# Reading a nanobody interface on a bacterial ABM domain

How can a binder cover oily side chains when charged and polar ones lie right beside them? This site on a bacterial ABM domain-containing protein posed that problem. A helical stretch mixed phenylalanine and leucines with lysines and glutamines, while a nearby strand offered a valine, glutamates and backbone groups able to hydrogen bond. Burying nonpolar surface is generally favorable, but burying a charge without a partner is costly.

The target sequence: MILIAKASFPPSSLKEAAKIFSRLPKLPATVKRHGPFFRFDEKGNFLYFSLFKFSEARISFEEKKFLLQRLQAFRDVPGFASSVEEWMNMEETLDAIKKGSADETARTGQP

The starting binder, a 120-residue nanobody: QVQLQESGGGLVQPGGSLRLSCAASGSIFRIEIMGWYRQDPGKGRELVALIYLDGEIDYAGSVKGRFTISRDNAKNTVYLEMSSLKPEDTAVYYCNAVILLPSRVYRDFWGQGTQVTVSS

This is the structural model for those sequences.
């Protein structure tokens, strides 16, 4: 399973954001991070991106703690905005397309 | 859009009991985590209890054995049964939920808070 964390924040919040990043708990052994990656947007804000690959299809108890921390740790940082997105790999995508086609056929009765 | 609605706060004597409820409504794909935090004036929010979709539960050490968290998934509702209440349990209690939206975006949501006061 893949989660993508994105964020944006103004340069004036960089010191506070960096402090919080340094205090985040270590990743669970079952989670691999690619990133963090940064760029600037047209307004000069920092844009953040990280990909988290989970070893299993379901989020374990320890991995849910990681998710909770990622959602909450930056709440008081001025101008900080973030999202955490669930993404499918190719196999999961093909399975979802297959199920969607089967469900549509069954629902409408059309082969 | 998701809303969390809290109820059940109030004034109680030491040793008394209260039950807090929080119902989630709106466009929800799955609720992974529900829980309660509390806040004293001038302090940060403190975790009280979390309940996970798979049934796992975390309690803060200060409430373990006195508070019981539970959830009713059919009603998207979390409960906090508080017993043997002490003056140090006085705080604003906030409902919190980690929700996967139909867009497949995770977000945390907060209630407005409900006051619990334990005094003689």
């Amino acid at each position: 399973m893949i989660l993508i964390a994105k964020a944006s924040f103004p340069p004036s919040s960089l010191k506070e954001a960096a402090k919080i990043f340094s205090r985040l708990p270590k990743l669970p052994a079952t989670v691999k991070r690619h990133g963090p990656f940064f760029r600037f947007d047209e307004k000069g804000n920092f844009l953040y991106f990280s990909l988290f690959k989970f070893s299993e299809a379901r989020i374990s108890f320890e991995e849910k703690k990681f998710l909770l921390q990622r959602l909450q740790a930056f709440r008081d940082v001025p101008g900080f905005a973030s999202s955490v997105e669930e993404w499918m790999n190719m196999e999961e995508t093909l399975d979802a397309i297959k199920k969607g086609s089967a469900d549509e056929t069954a629902r409408t009765g059309q082969p | 859009q998701v809303q969390l609605q809290e109820s059940g706060g109030g004034l109680v004597q030491p040793g008394g009991s209260l039950r807090l409820s929080c119902a989630a409504s709106g466009s929800i794909f799955r609720i992974e985590i529900m829980g309660w935090y509390r806040q004293d004036p001038g302090k940060g929010r403190e975790l009280v209890a979390l309940i996970y979709l798979d049934g796992e539960i975390d309690y803060a050490g200060s409430v373990k054995g006195r508070f019981t968290i539970s959830r009713d998934n059919a009603k998207n509702t979390v409960y906090l049964e508080m017993s043997s209440l002490k003056p140090e349990d006085t705080a604003v209690y906030y409902c919190n939920a980690v929700i996967l939206l139909p867009s497949r975006v995770y977000r945390d949501f907060w209630g407005q808070g409900t006051q619990v006061t334990v005094s003689s």

Nothing was tested at the bench: all structures and effects on binding were model predictions. Residues are numbered sequentially along each chain, without an antibody numbering scheme.

Initially, the binder's CDR1 and CDR2 loops lay around the target's Phe61 and Lys64, with CDR1 also reaching Glu86. CDR3 met the helical leucines and paired with the strand backbone. Each round altered the baseline, meaning the best binder so far.

## Round 1: R30H and R104L

Combining R30H in CDR1 with R104L in CDR3 decreased predicted affinity sharply. Both arginines had formed salt bridges with the target's Glu86, and Arg104 also shared a backbone hydrogen bond with it. The variant could not be placed reliably. Losing positive charge beside the glutamate was a plausible cause, though the changes could not be judged separately.

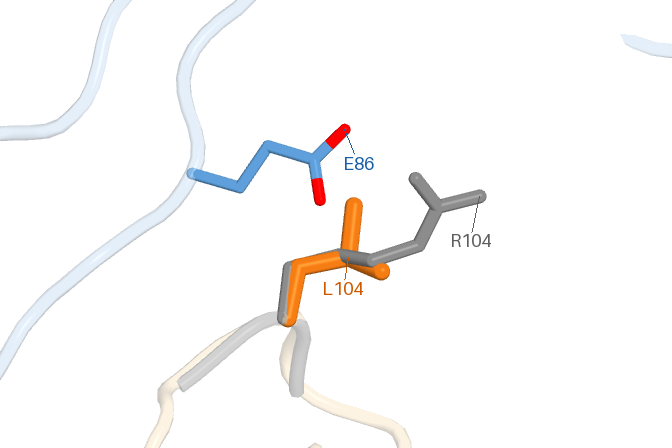
R104L beside target Glu86, with the old side chain gray, the new one orange and target residues blue. Dashes in these pictures mark polar contacts in a single prediction; the text follows the consensus of the predictions, so the two can differ.

## Round 2: D58N and V98K

Predicted affinity fell steeply with D58N in CDR2 and V98K in CDR3. The binder's Asp58 had rested against the target's Phe61, and Val98 against Leu67 and Leu71. No dependable pose emerged. Pushing a charged lysine among leucines seemed the likelier problem, but it was not tested alone.

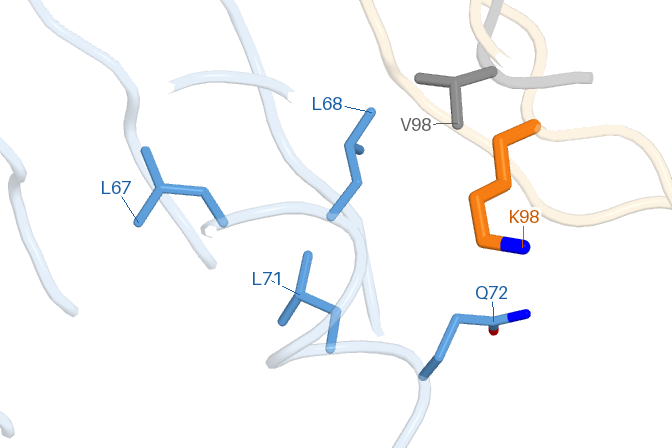
V98K with target Leu67, Leu68, Leu71 and Gln72.

## Round 3: L100M

L100M, in CDR3, lowered predicted affinity. Methionine lay against the target's Glu86 as leucine had. Elsewhere, the binder's Tyr37 gained contact with target Arg75, and its Val105 with target Glu85, but its Arg30 lost the salt bridge to Glu86. That loss may have outweighed the added packing.

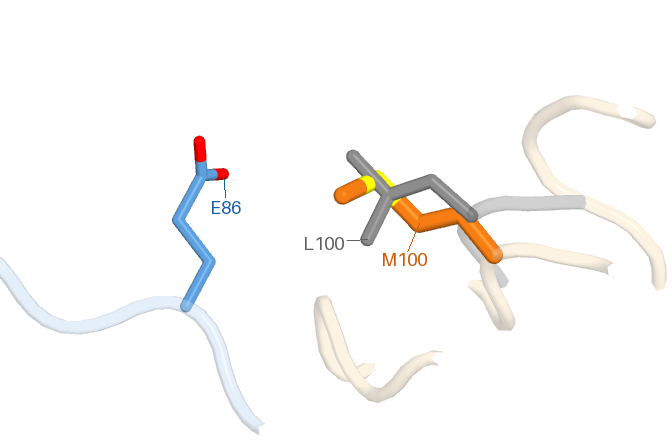
L100M next to target Glu86.

## Round 4: Y52P and Y106S

Together, Y52P in CDR2 and Y106S in CDR3 decreased predicted affinity. The binder's Tyr52 had covered the target's Phe61 and Lys64. Tyr106 had touched target Leu3, Leu67, Leu71 and Val84, and its backbone had hydrogen bonded to that of Val84. The variant's position was uncertain, and removing either aromatic ring could have been responsible.

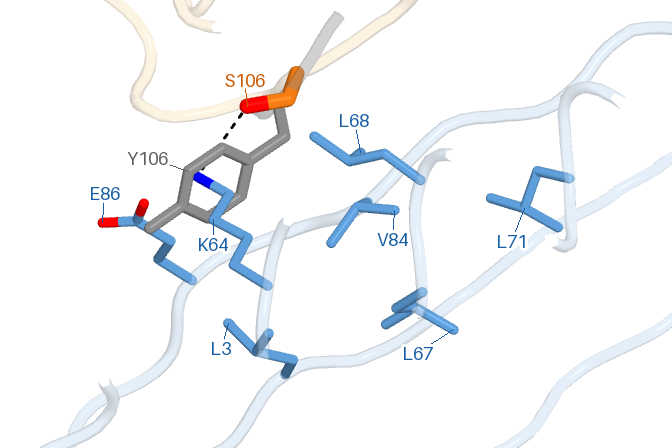
Y106S among target residues including Leu3, Leu67, Leu71 and Val84.

## Round 5: D108H

A decrease in predicted affinity followed D108H in CDR3. Aspartate had only grazed the target's Leu71 and Gln72. The histidine variant lacked a trustworthy pose, so the contacts offered no explanation.

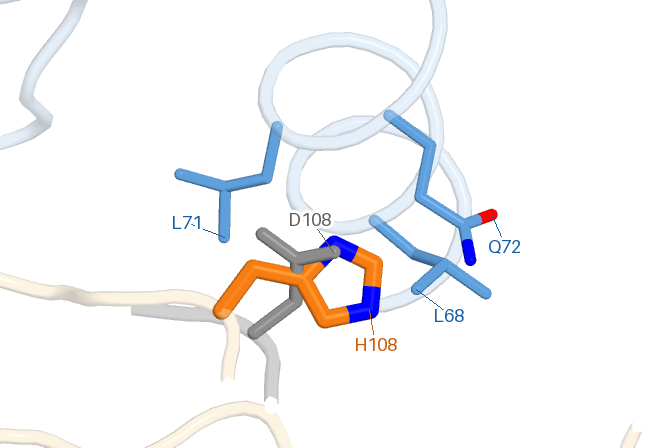
D108H near target Leu68, Leu71 and Gln72.

## Round 6: D108L

D108L also reduced predicted affinity. Unlike aspartate, leucine settled against the target's Leu71 and Gln72, and the binder's Leu50 gained contact with target Leu68. These additions did not explain the decline, a reminder that more contact need not mean a better design.

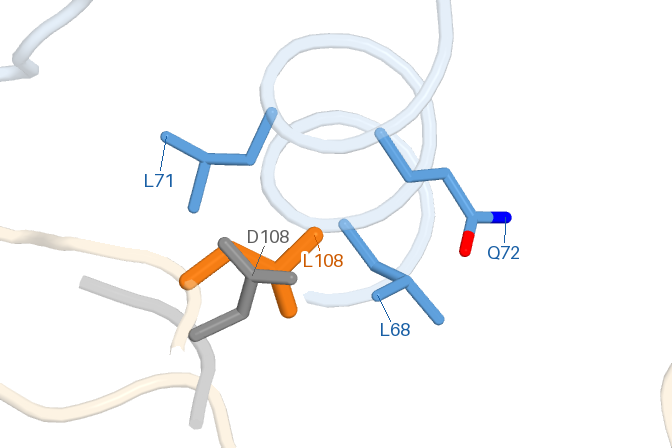
D108L with target Leu68, Leu71 and Gln72.

## Round 7: Y106F

With Y106F, predicted affinity went down. Phenylalanine preserved the packing against the target's Leu3, Leu67, Leu71 and Val84, along with the backbone bond to Val84. Only a hydroxyl had been removed, which suggested that polarity mattered here, although no lost contact showed why.

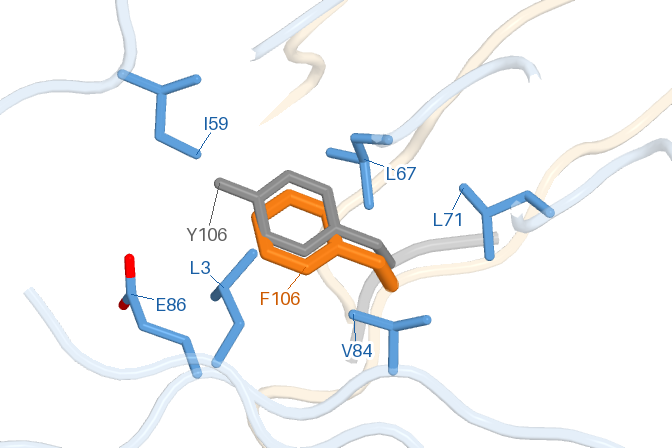
Y106F amid target Leu3, Leu67, Leu71, Val84 and Glu86.

## Round 8: V105Y and Y106V

The neighboring CDR3 changes V105Y and Y106V caused a large decrease in predicted affinity. The binder's Val105 had skimmed the target's Ser83, Val84 and Glu85, while Tyr106 had reached the leucines. No reliable complex resulted. Swapping the large and small side chains may have spoiled the fit along the strand, with either or both at fault.

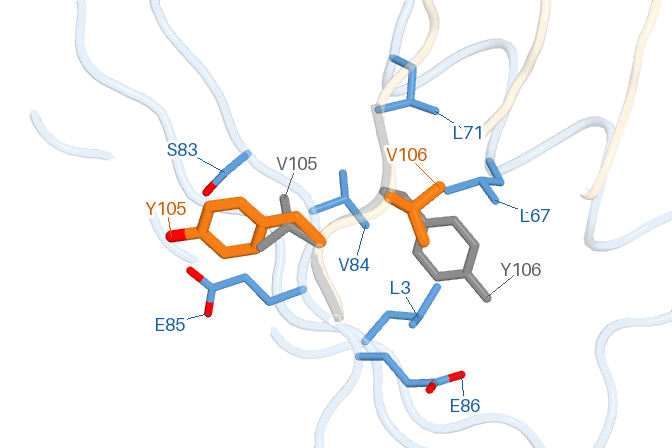
V105Y and Y106V laid onto the earlier design's pose, near target Leu67, Leu71 and Ser83 through Glu86.

## Round 9: L53I

L53I, in CDR2, increased predicted affinity and became the baseline. Leucine and isoleucine alike only brushed the target's Lys64, so direct contact did not explain the gain. Isoleucine branches closer to the backbone and may have favored a different loop shape. In this baseline, the binder's Tyr106 also hydrogen bonded to target Glu86.

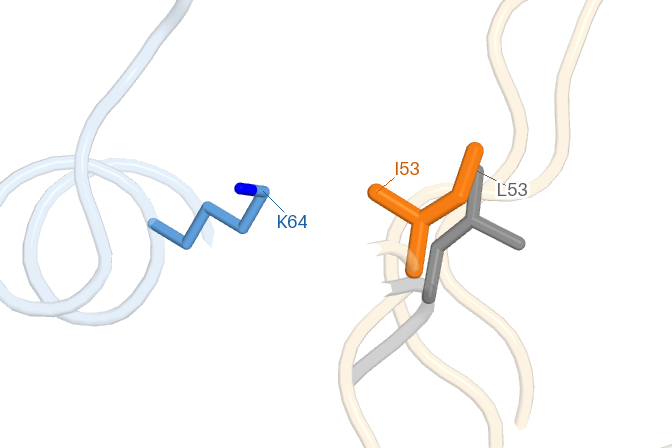
L53I beside target Lys64.

## Round 10: Y52F and Y106D

Predicted affinity dropped greatly when Y52F was paired with Y106D. The binder's Tyr52 had lain against the target's Phe61, Lys64 and Lys65, and Tyr106 against Leu3, Leu67 and Val84. The variant had no credible pose. An aspartate among nonpolar residues and near target Glu86 could have suffered both burial and repulsion, though Y52F may have contributed.

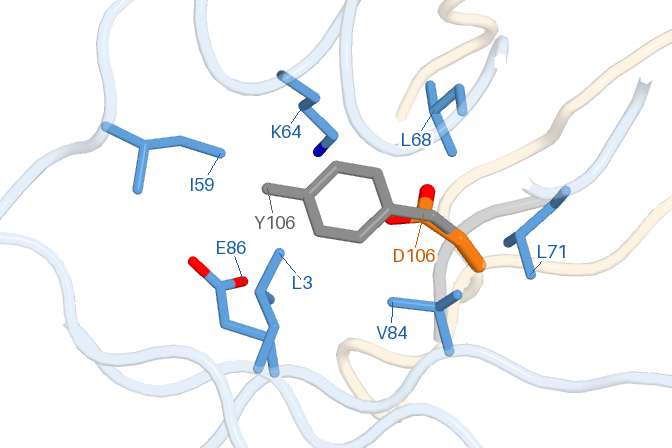
Y106D with target residues including Leu3, Lys64, Val84 and Glu86.

## Round 11: Y106F

Repeated on the new baseline, Y106F again decreased predicted affinity. The ring still met the target's Leu3, Leu67 and Val84, and the backbone pairing survived, but the hydrogen bond to Glu86 vanished. This supported the inference that the position benefited from a ring with a polar group.

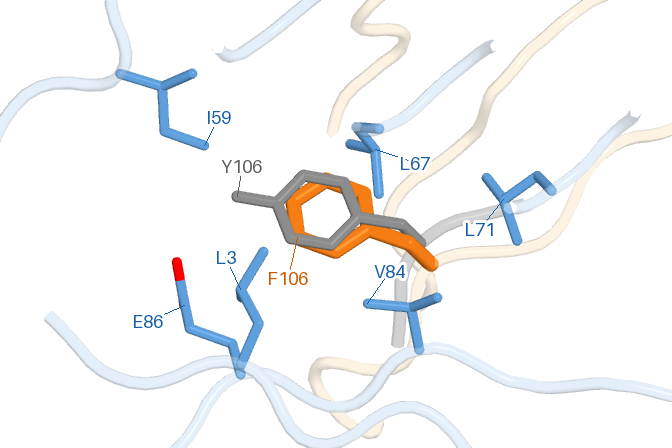
Y106F near target Leu3, Leu67, Val84 and Glu86.

## Round 12: R104G and Y106A

R104G with Y106A brought a steep decline in predicted affinity. The changes removed the side chains that had engaged the target's Glu86 through a salt bridge and a hydrogen bond, plus the ring against Leu3, Leu67 and Val84. The binder's placement became uncertain. Backbone pairing alone was perhaps insufficient, but the loss could not be apportioned.

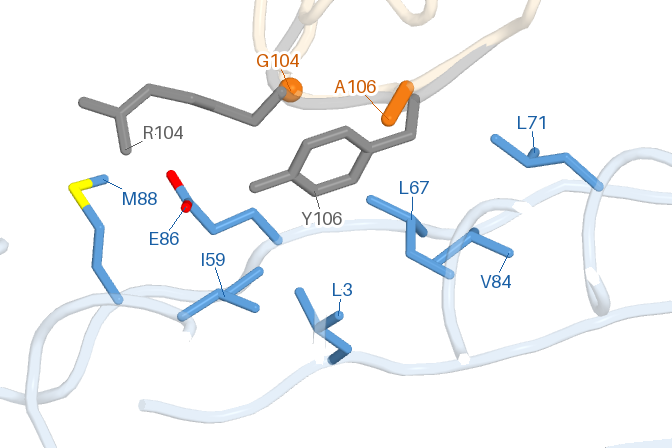
R104G and Y106A laid onto the earlier design's pose, near target Leu3, Leu67, Val84 and Glu86.

## Round 13: Y106H

Y106H produced a large increase in predicted affinity and was carried forward. The pose shifted. Histidine left the target's Leu3 and Leu67 and nestled against Lys64, Leu68, Val84 and Glu86. It kept the backbone pairing with Val84 and added hydrogen bonds to Lys64 and the Val84 backbone. A compact ring able to donate and accept hydrogen bonds apparently suited this junction of helix and strand.

The shift reached other loops. The binder's Glu32 gained packing against target Phe61 and Leu68, while its Tyr52 and Asp54 lost their interactions with target Lys64. Its Arg30 gave up the Glu86 salt bridge and approached the like-charged Lys64. The gain therefore belonged to a rearranged interface that also carried costs.

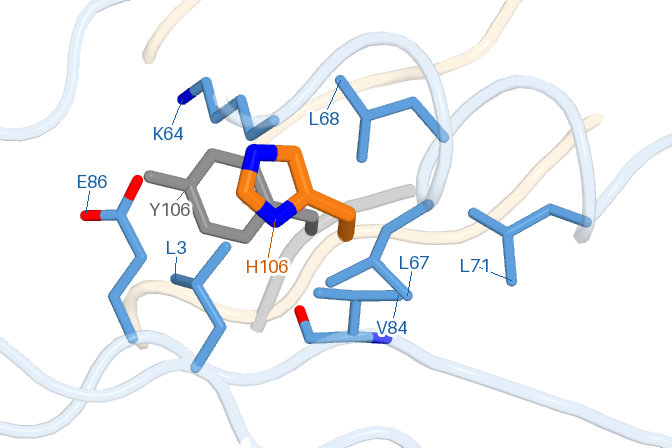
Y106H among target residues including Lys64, Leu68, Val84 and Glu86.

## Round 14: L100G

L100G left predicted affinity essentially unchanged, and the baseline stayed. Glycine made no persistent contact where leucine had touched the target's Glu86, and the binder's His106 lost its interactions with target Lys64. Neither the leucine side chain nor that histidine–lysine contact appeared indispensable.

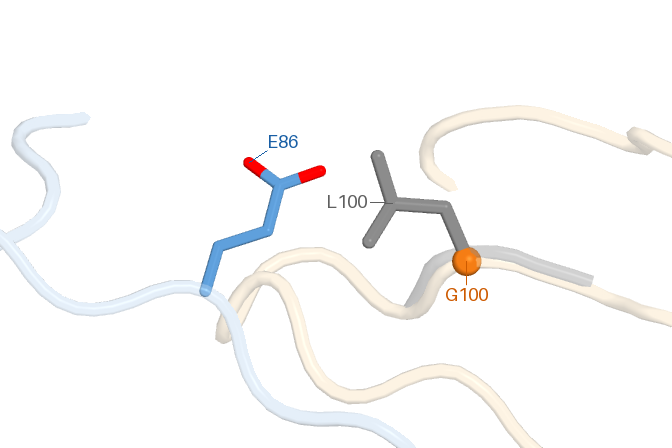
L100G near target Glu86.

## Round 15: R104Q

On its own, R104Q decreased predicted affinity markedly. Glutamine retained the backbone hydrogen bond with the target's Glu86 but lost arginine's salt bridge and packing. The binder's Ile33 also left target Phe61, and His106 left target Lys64. New hydrogen bonds from binder Tyr37 to target Gln72 and from His106 to Glu86 did not compensate. This single change pointed to the value of arginine's charge and reach, consistent with rounds 1 and 12.

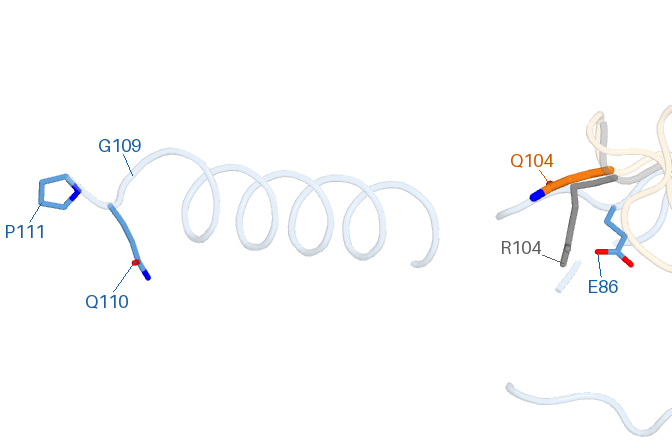
R104Q with target Glu86, Gly109, Gln110 and Pro111.

## Round 16: F29R and D108M

Predicted affinity rose with F29R in CDR1 and D108M in CDR3, and both entered the baseline. Phenylalanine had touched the target's terminal Pro111, whereas arginine found no stable partner. Methionine spread across target Leu71, Gln72 and Arg75, where aspartate had merely skimmed Leu71. The binder's Ile33 gained contact with Gln72, while its framework Arg45 lost interactions with Arg75 and a salt bridge to target Asp76.

Methionine's flexible chain may have fitted this surface well, but neither change was isolated. Leucine at position 108 had lowered predicted affinity on an earlier baseline, so hydrophobicity alone was an inadequate explanation.

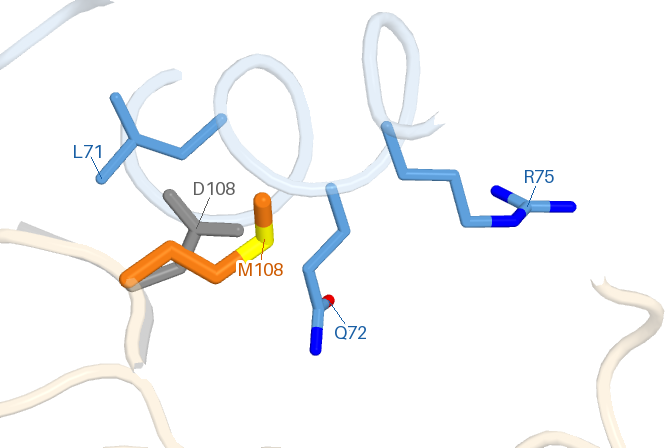
D108M with target Leu71, Gln72 and Arg75.

## Round 17: L100P

L100P sent predicted affinity sharply down. Leucine had rested on the target's Glu86, while the proline variant yielded no convincing pose. Since glycine had been tolerated, lost packing was an unlikely cause. Proline's constrained backbone may instead have distorted CDR3.

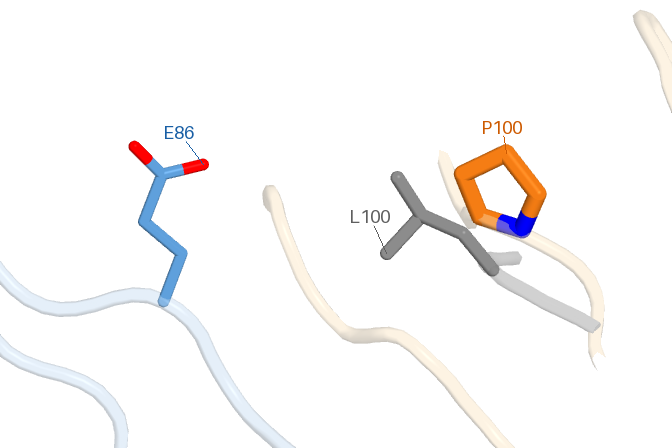
L100P beside target Glu86.

## Round 18: R107K

R107K, in CDR3, made no appreciable difference to predicted affinity and was not kept. Arginine had lightly touched the target's Leu71, Ser82 and Ser83, whereas lysine lay against Ser83. A close approach of like charges between binder Glu56 and target Glu62 also disappeared. Either positive side chain seemed acceptable.

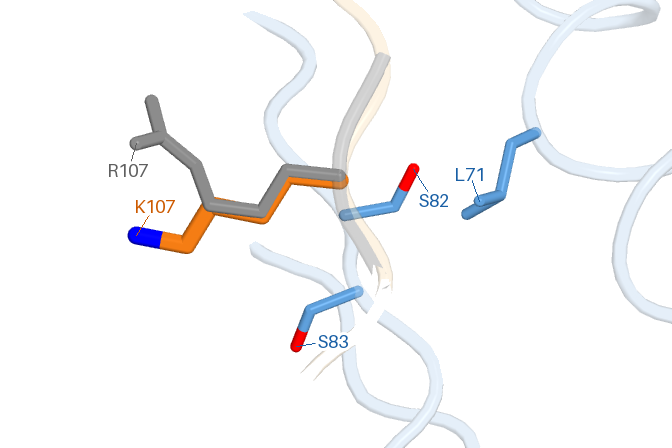
R107K near target Leu71, Ser82 and Ser83.

## What this target wanted from a binder

The best design came from round 16 and carried F29R, L53I, Y106H and D108M. Its predicted affinity was far above that of the start, and its interface was modelled with confidence.

Its sequence: QVQLQESGGGLVQPGGSLRLSCAASGSIRRIEIMGWYRQDPGKGRELVALIYIDGEIDYAGSVKGRFTISRDNAKNTVYLEMSSLKPEDTAVYYCNAVILLPSRVHRMFWGQGTQVTVSS

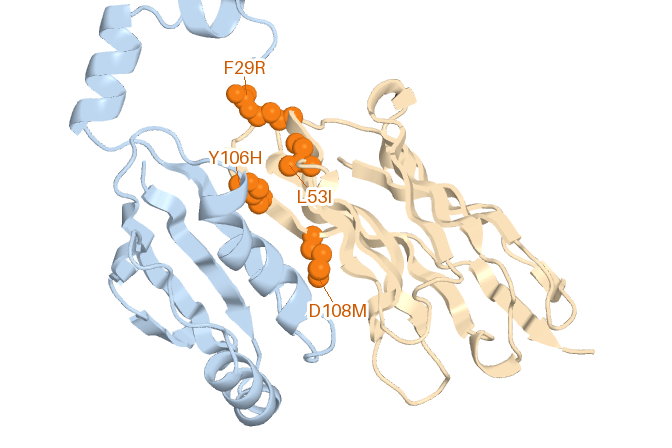
The whole final complex, with the target pale blue, the binder pale orange and side chains that differ from the start as orange spheres.

The predictions favored a CDR3 paired with the backbone of the target's Val84 and Glu86. Binder position 104 called for arginine opposite Glu86. Position 106 preferred a polar ring, with histidine ahead of tyrosine and tyrosine ahead of phenylalanine.

Along the helix, the favored design placed the binder's nonpolar Ile33 and Val98 against target Leu68 and Gln72, and its aromatic Tyr52 against Phe61 and Lys65. Binder Glu32 and Glu56 countered target Lys64 and Lys65, respectively, although these assignments rested mainly on modelled contacts. Isoleucine was preferred to leucine at binder position 53, while methionine at 108 was supported only alongside F29R.

The predictions argued against neutralizing binder position 104, putting proline or methionine at 100, and, on the starting design, histidine or leucine at 108. Paired changes also cautioned, less decisively, against lysine at 98 and small or acidic residues at 106. Overall, they favored covering the nonpolar patches while giving the neighboring charges and backbone groups suitable polar partners.